The target is a DUF507 domain-containing protein from unclassified Nitrospirota, possibly a single domain of it.

Target sequence: MRLSDDKATHLSHVILDSLLGAPGVTPKTDRESILREVKRILYAELHVEEEVDAAARKKLASLSRQLPEGSPEWAVRYQVYFREEMNRRGRLFMGA

Starting minibinder: SEREEREARDVVEEALEPAIERLEERLEEEEREGRSREEEEFYRDDIRELKRLFNGLLRALVRVFLRFFRLDGRRSQ

Backbone model:
């Protein structure tokens, strides 16, 4: 599903406004520059599953023994590689 | 330093929770009207994605915070 630009822009503004509203917080640069970076991060995180999937598939393709895609052995290794890549990106826990 | 990162993480986390709450309020308004089933699903997906991405966004935004903001009440001036 494609994320609409209006939604991404709105979420970015909500996040940035909340940060600027925090006591003792002072921006070092202009709002538009910070907003652009927040949007970039938001887009990157919304697509992280696609990036992790691609990394897991690339690792599977690099094995000296090729496993047929969709086979049970392929699926087990895919899940292992997917989880390893998610962990490397810091997505181990959803809370205590 | 770990102290600076912990303080930045607290600020960012406190910013992300109200953002999620606002989206949940918007979903409730859309559900109440009942005419925007596509909007309801879109908001529901956005909320689900933000919650799923929470830890990744938190880590990325902490880095943005440390680079582009300063905490004057908790830091040496």
């Amino acid at each position: 599903m494609r994320l609409s630009d209006d939604k991404a822009t709105h979420l970015s503004h909500v996040i940035l406004d909340s940060l600027l509203g925090a006591p003792g917080v002072t921006p070092k640069t202009d709002r538009e520059s910070i907003l652009r970076e927040v949007k970039r991060i938001l887009y990157a995180e919304l697509h992280v599953e696609e990036e992790v999937d691609a990394a897991a598939r690339k690792k599977l393709a690099s094995l000296s023994r090729q496993l047929p895609e969709g086979s049970p052995e392929w699926a087990v290794r895919y899940q292992v590689y997917f989880r390893e890549e998610m962990n490397r990106r810091g997505r181990l826990f959803m809370g205590a | 330093s770990e102290r600076e990162e912990r303080e930045a993480r607290d600020v960012v986390e406190e910013a992300l929770e109200p953002a999620i709450e606002r989206l949940e309020e918007r979903l409730e308004e859309e559900e109440r009207e009942g005419r925007s089933r596509e909007e309801e699903e879109f908001y529901r997906d956005d909320i689900r994605e933000l919650k799923r991405l929470f830890n990744g966004l938190l880590r990325a935004l902490v880095r943005v915070f440390l680079r582009f903001f300063r905490l004057d009440g908790r830091r040496s001036q």

All structures and binding effects described here are computed predictions, not measurements.

## Variant 1: L50K

The model predicts that L50K leaves the interface about as strong as in the starting design, which is the initial reference. In the binder's second helix, L50 only grazes target L11, whereas lysine packs against it. The pose shifts, bringing binder F54 onto target L11 and I15 but taking binder F42 off target K7. Gains and losses may cancel, and the swap is not kept.

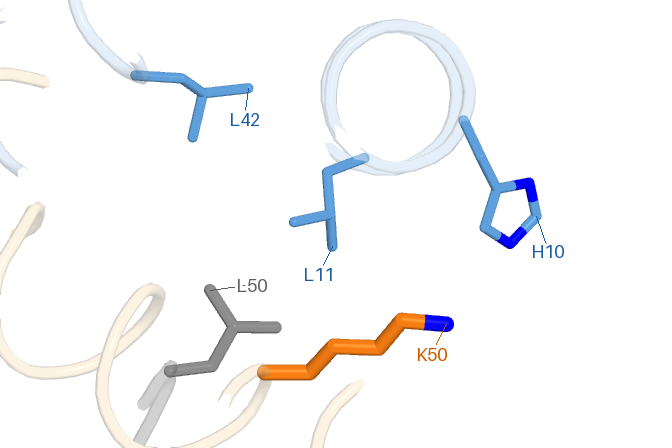
L50K near target H10, L11 and L42, with the old side chain gray, the new one orange and target residues blue. Only one of the repeated predictions is pictured each time, with dashes for its possible hydrogen bonds; the description keeps to bonds found in a majority of the models.

## Variant 2: R70Q

Carrying R70Q, the binder is expected to bind like the reference. Position 70 lies in the binder's strand, where glutamine loses arginine's packing on target K28 but retains the backbone hydrogen bond to target T26. That bond needs no particular side chain, which may explain the tolerance.

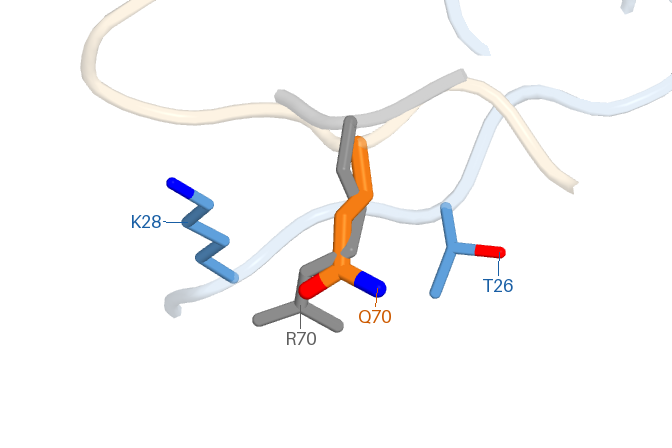
R70Q beside target T26 and K28.

## Variant 3: R52L

Predicted binding holds steady with R52L. In the second helix, R52 packs against target E49 and forms a salt bridge with it. Leucine gives this up and meets target F93 instead, apparently an even exchange of charge pairing for hydrophobic contact.

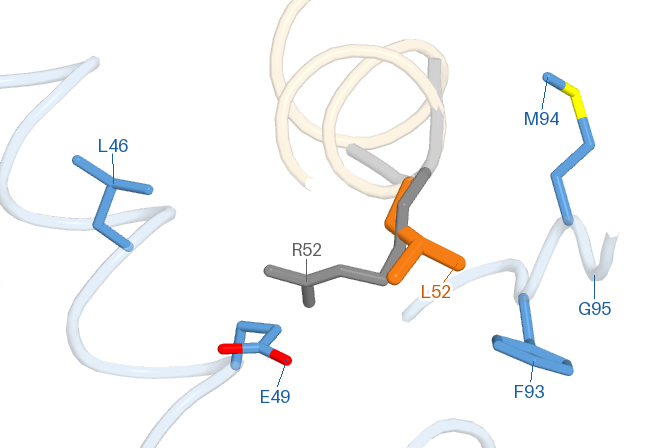
R52L with target L46, E49 and F93.

## Variant 4: F42V

Against the target, the F42V form is predicted to perform on a par with the reference. The ring of F42, in the second helix, rests on target K7, which the smaller valine hardly reaches. This contact seems to contribute little in the starting design.

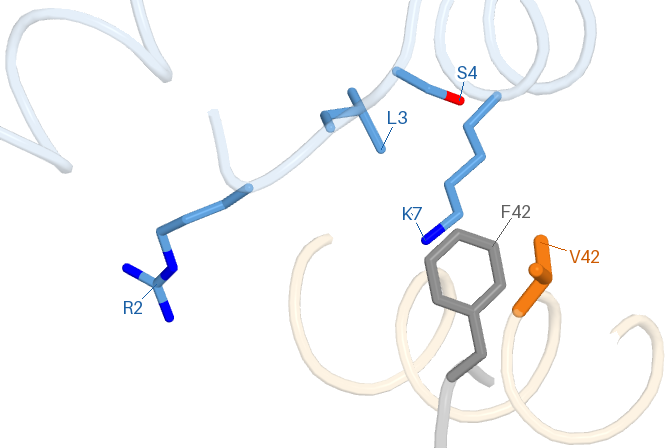
F42V near target R2, L3, S4 and K7.

## Variant 5: F65M

The model indicates that F65M leaves the strength of the interface unchanged. Late in the second helix, F65 contacts target V25. Flexible methionine reaches both V25 and L19 of the target, while binder F69 loses L19, suggesting that hydrophobic packing is merely redistributed. The starting design remains the reference.

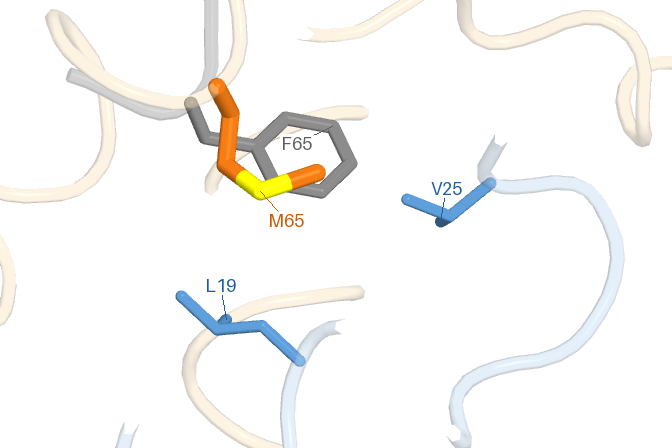
F65M against target L19 and V25.

## Variant 6: D46P

With D46P, the binder is predicted to bind far better than the reference. In the second helix, D46 forms a salt bridge with target K7, whereas proline packs on target L3 and L11. Contacts also appear from binder V12 to target L19, binder A19 to target V14, and binder E49 to target R2.

A compact nonpolar ring plausibly suits these leucines better than a carboxylate does. Proline also restricts the backbone and may alter how the helix sits. D46P is carried forward in the new reference.

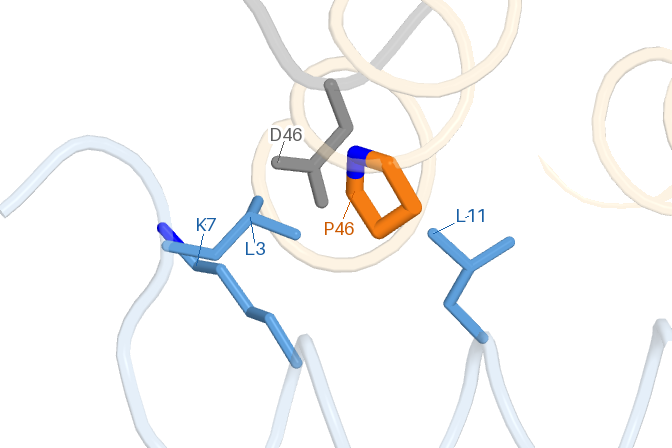
D46P among target L3, K7 and L11.

## Variant 7: D45E

Computed binding worsens sharply with D45E. In the new reference, the second helix's D45 packs against target K7 and supplies the salt bridge to it. Glutamate loses this pairing and only brushes target R2 and L3. Binder Y43 also leaves target H10, and binder E49 comes close to the like-charged target E49. Since the swap preserves charge, side-chain length is the likely problem.

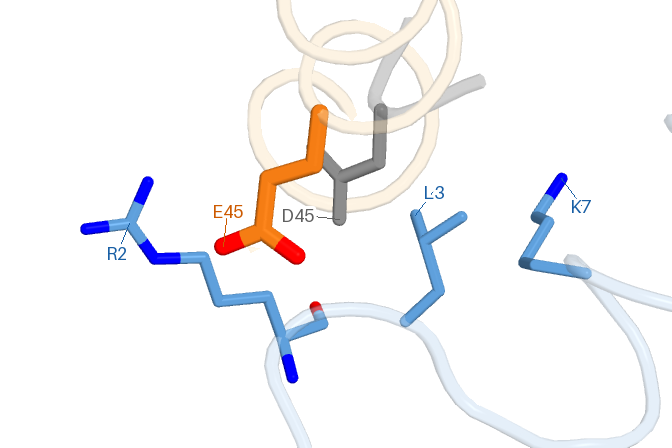
D45E near target R2, L3 and K7.

## Variant 8: F65M

Retested with P46 present, the F65M form again performs on a par with the reference in the prediction. Methionine once more adds target L19 to phenylalanine's contact with target V25, but binder L61 loses target V38 and I41. Either hydrophobic residue appears adequate, and F65 stays.

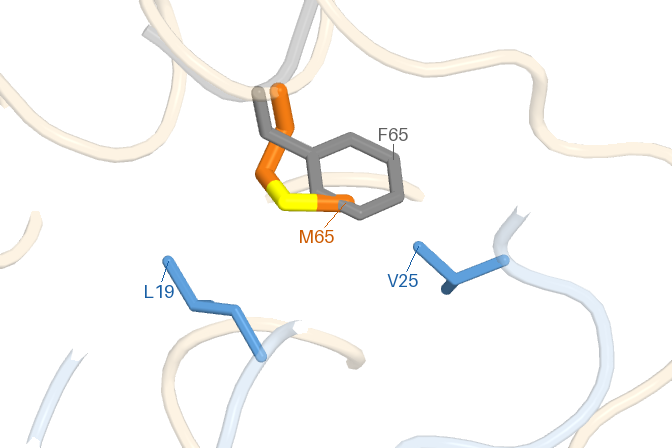
F65M beside target L19 and V25.

## Variant 9: R70E

According to the model, R70E neither strengthens nor weakens the interface. Glutamate keeps the strand's backbone hydrogen bond to target T26 and packs on target K28, which arginine no longer does in this reference. Tolerance of positive, neutral and negative residues suggests that the backbone matters most here.

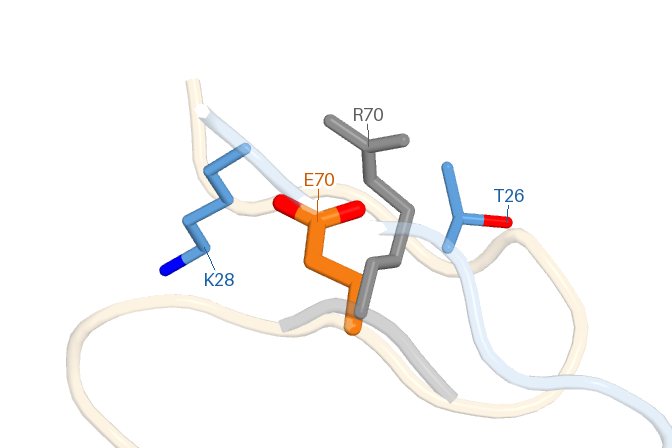
R70E alongside target T26 and K28.

## Variant 10: R75Q

Carrying R75Q, the binder is expected to match the reference. Neither arginine nor glutamine makes a lasting target contact from this position in the C-terminal loop, consistent with the lack of effect.

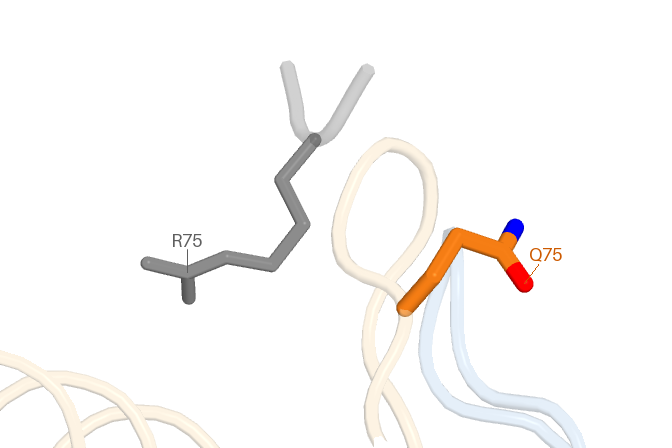
R75Q, with the old binder laid onto the new pose and no target residue close enough to draw.

## Variant 11: V64L

Predicted binding stays level with V64L. In the second helix, V64 lies against target E37 and I41. The larger leucine also reaches target V38, but binder L61 loses that same residue, so the extra bulk may simply take over a neighbor's contact.

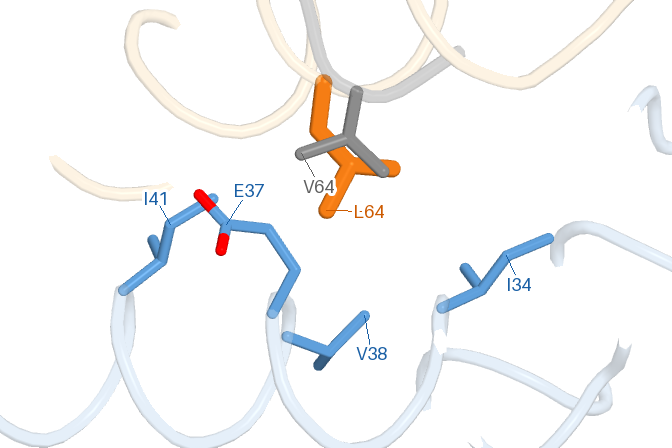
V64L against target I34, E37, V38 and I41.

## Variant 12: L61T

The L61T form is predicted to perform far worse than the reference. From the second helix, L61 packs into a hydrophobic patch formed by target I15, V38 and I41. Threonine exchanges all of these for target L19, and binder A19 loses target V14. A short, polar side chain probably leaves the patch underfilled.

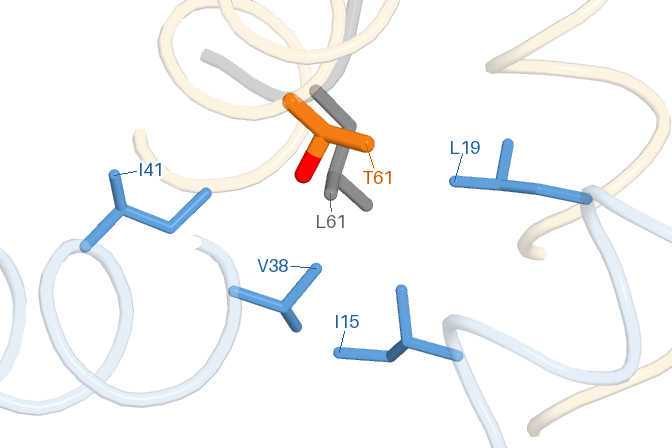
L61T among target I15, L19, V38 and I41.

## Variant 13: D72G

In the model, D72G leaves the strength of the interface intact. In the loop after the binder's strand, D72 both packs on target G24 and forms a backbone hydrogen bond with it. Glycine retains only the bond, so the side chain appears dispensable.

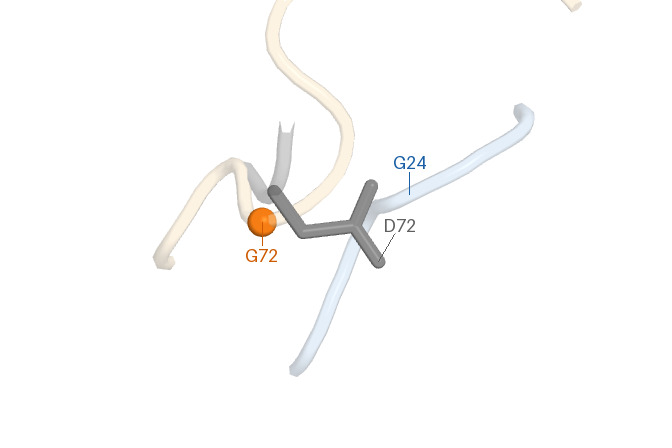
D72G next to target G24.

## Variant 14: R52K

With R52K, the binder is expected to bind better than the reference. Here R52 forms a salt bridge with target E49 but sits near the like-charged target R2. Lysine keeps the bridge, avoids R2 and packs on target E49, F82 and F93. Binder N55 and R59 also gain hydrogen bonds to the backbone of target L92 and G90, respectively.

Lysine may succeed by combining charge pairing with aromatic contact, whereas leucine, tested on the starting design, offered only the latter. R52K joins D46P in the reference.

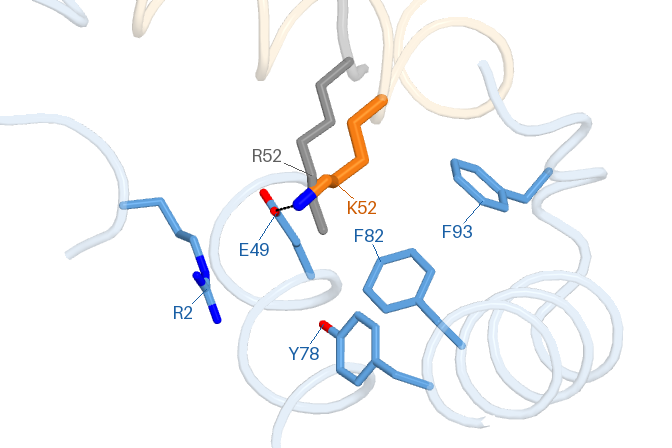
R52K with target R2, E49, Y78, F82 and F93.

## Variant 15: A15E

Computed binding deteriorates greatly with A15E. In the first helix, A15 sits against target S18 and L19. Glutamate keeps these contacts and adds target A22, but binder V12 loses target L19, binder A19 loses its backbone hydrogen bond to target S18, and binder P46 leaves target L11. A long, charged side chain probably fits poorly in this close, largely nonpolar spot.

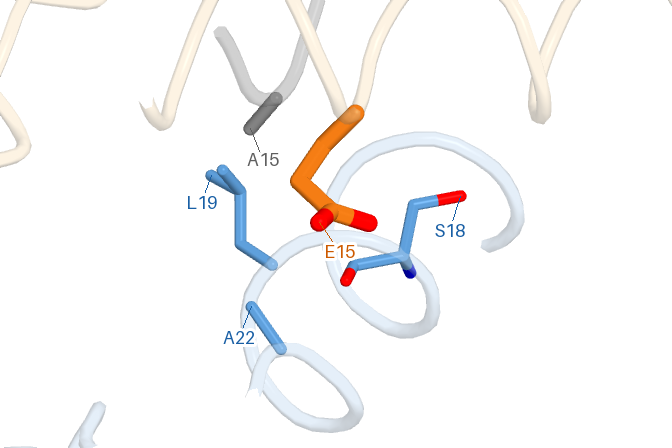
A15E against target S18, L19 and A22.

## Variant 16: E49A

The E49A form performs on a par with the reference in the prediction. In the second helix, binder E49 packs on target R2, L3 and L46 but lies near the target's own E49. Alanine removes the like-charge pairing and makes only glancing contacts. Reduced repulsion may offset the lost packing, and the swap is not retained.

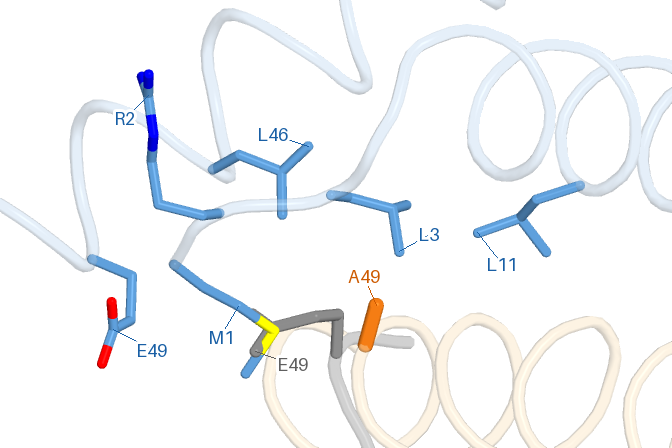
Binder E49A near target R2, L3, L46 and E49.

## Variant 17: P46Q

The model predicts that P46Q weakens the interface. Glutamine loses proline's contact with target L3, packs on target K7, H10 and L11, and hydrogen-bonds to H10 and the L11 backbone. Binder A19 also loses its bond to target S18. With both aspartate and glutamine trailing proline, compact nonpolar packing or backbone shape seems more valuable here than polar bonding.

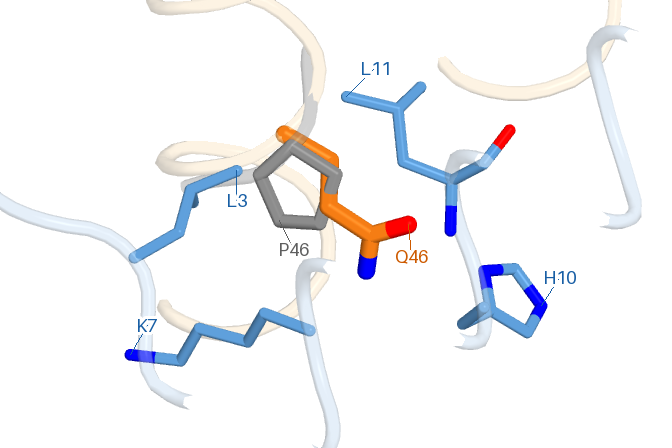
P46Q among target L3, K7, H10 and L11.

## Variant 18: L57M

Carrying L57M, the binder is predicted to bind far worse than the reference. In the second helix, L57 packs on target L42 and E45. Methionine keeps these and adds target I41, yet binder F42 loses target D6 and K7, and binder A19 loses its bond to target S18. The local contacts do not explain the drop, though the longer side chain may disturb the fit elsewhere.

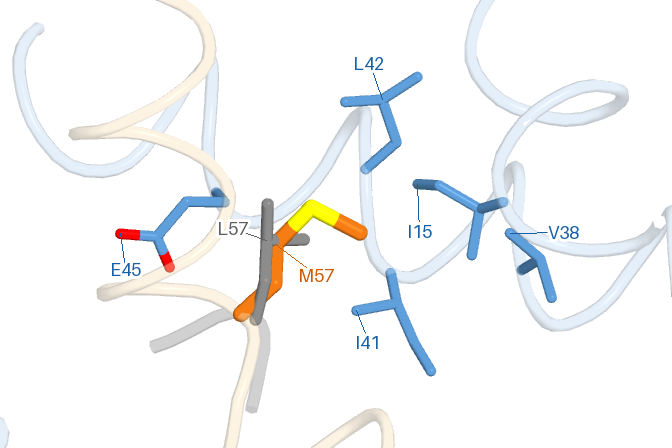
L57M with target I41, L42 and E45.

## Final design and target preferences

The best design is D46P/R52K, predicted to bind far better than the starting design, with a confidently modelled interface.

Final sequence: SEREEREARDVVEEALEPAIERLEERLEEEEREGRSREEEEFYRDPIRELKKLFNGLLRALVRVFLRFFRLDGRRSQ

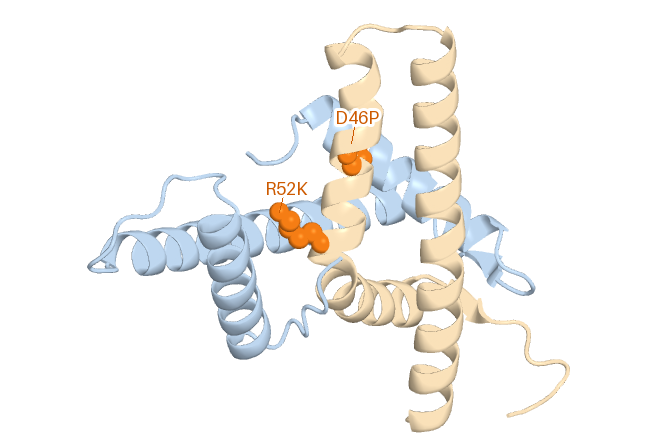
The final complex, with the target pale blue, the binder pale orange and the changed side chains, P46 and K52, as orange spheres.

The predictions favor closely fitted nonpolar side chains along the binder's helices: a small alanine at 15 against target S18 and L19, proline at 46 against target L3 and L11, leucine at 57 against target L42, and leucine at 61 against target I15, V38 and I41. Among charged residues, they favor a short aspartate at 45 for target K7 and lysine at 52 for target E49, F82 and F93.

Binder F68 and F69 add packing around target I34, though neither was varied. Positions 70 and 72 appear to need mainly their backbone bonds to target T26 and G24. Positions 64 and 65 accept the alternative hydrophobic residues tested, and swaps at 42, 49, 50 and 75 have little predicted effect.

The predictions disfavor a long acidic residue at 15, polar residues at 46 and 61, and even the conservative swaps D45E and L57M. Fit across the whole interface appears to matter more than extra contacts at any one residue.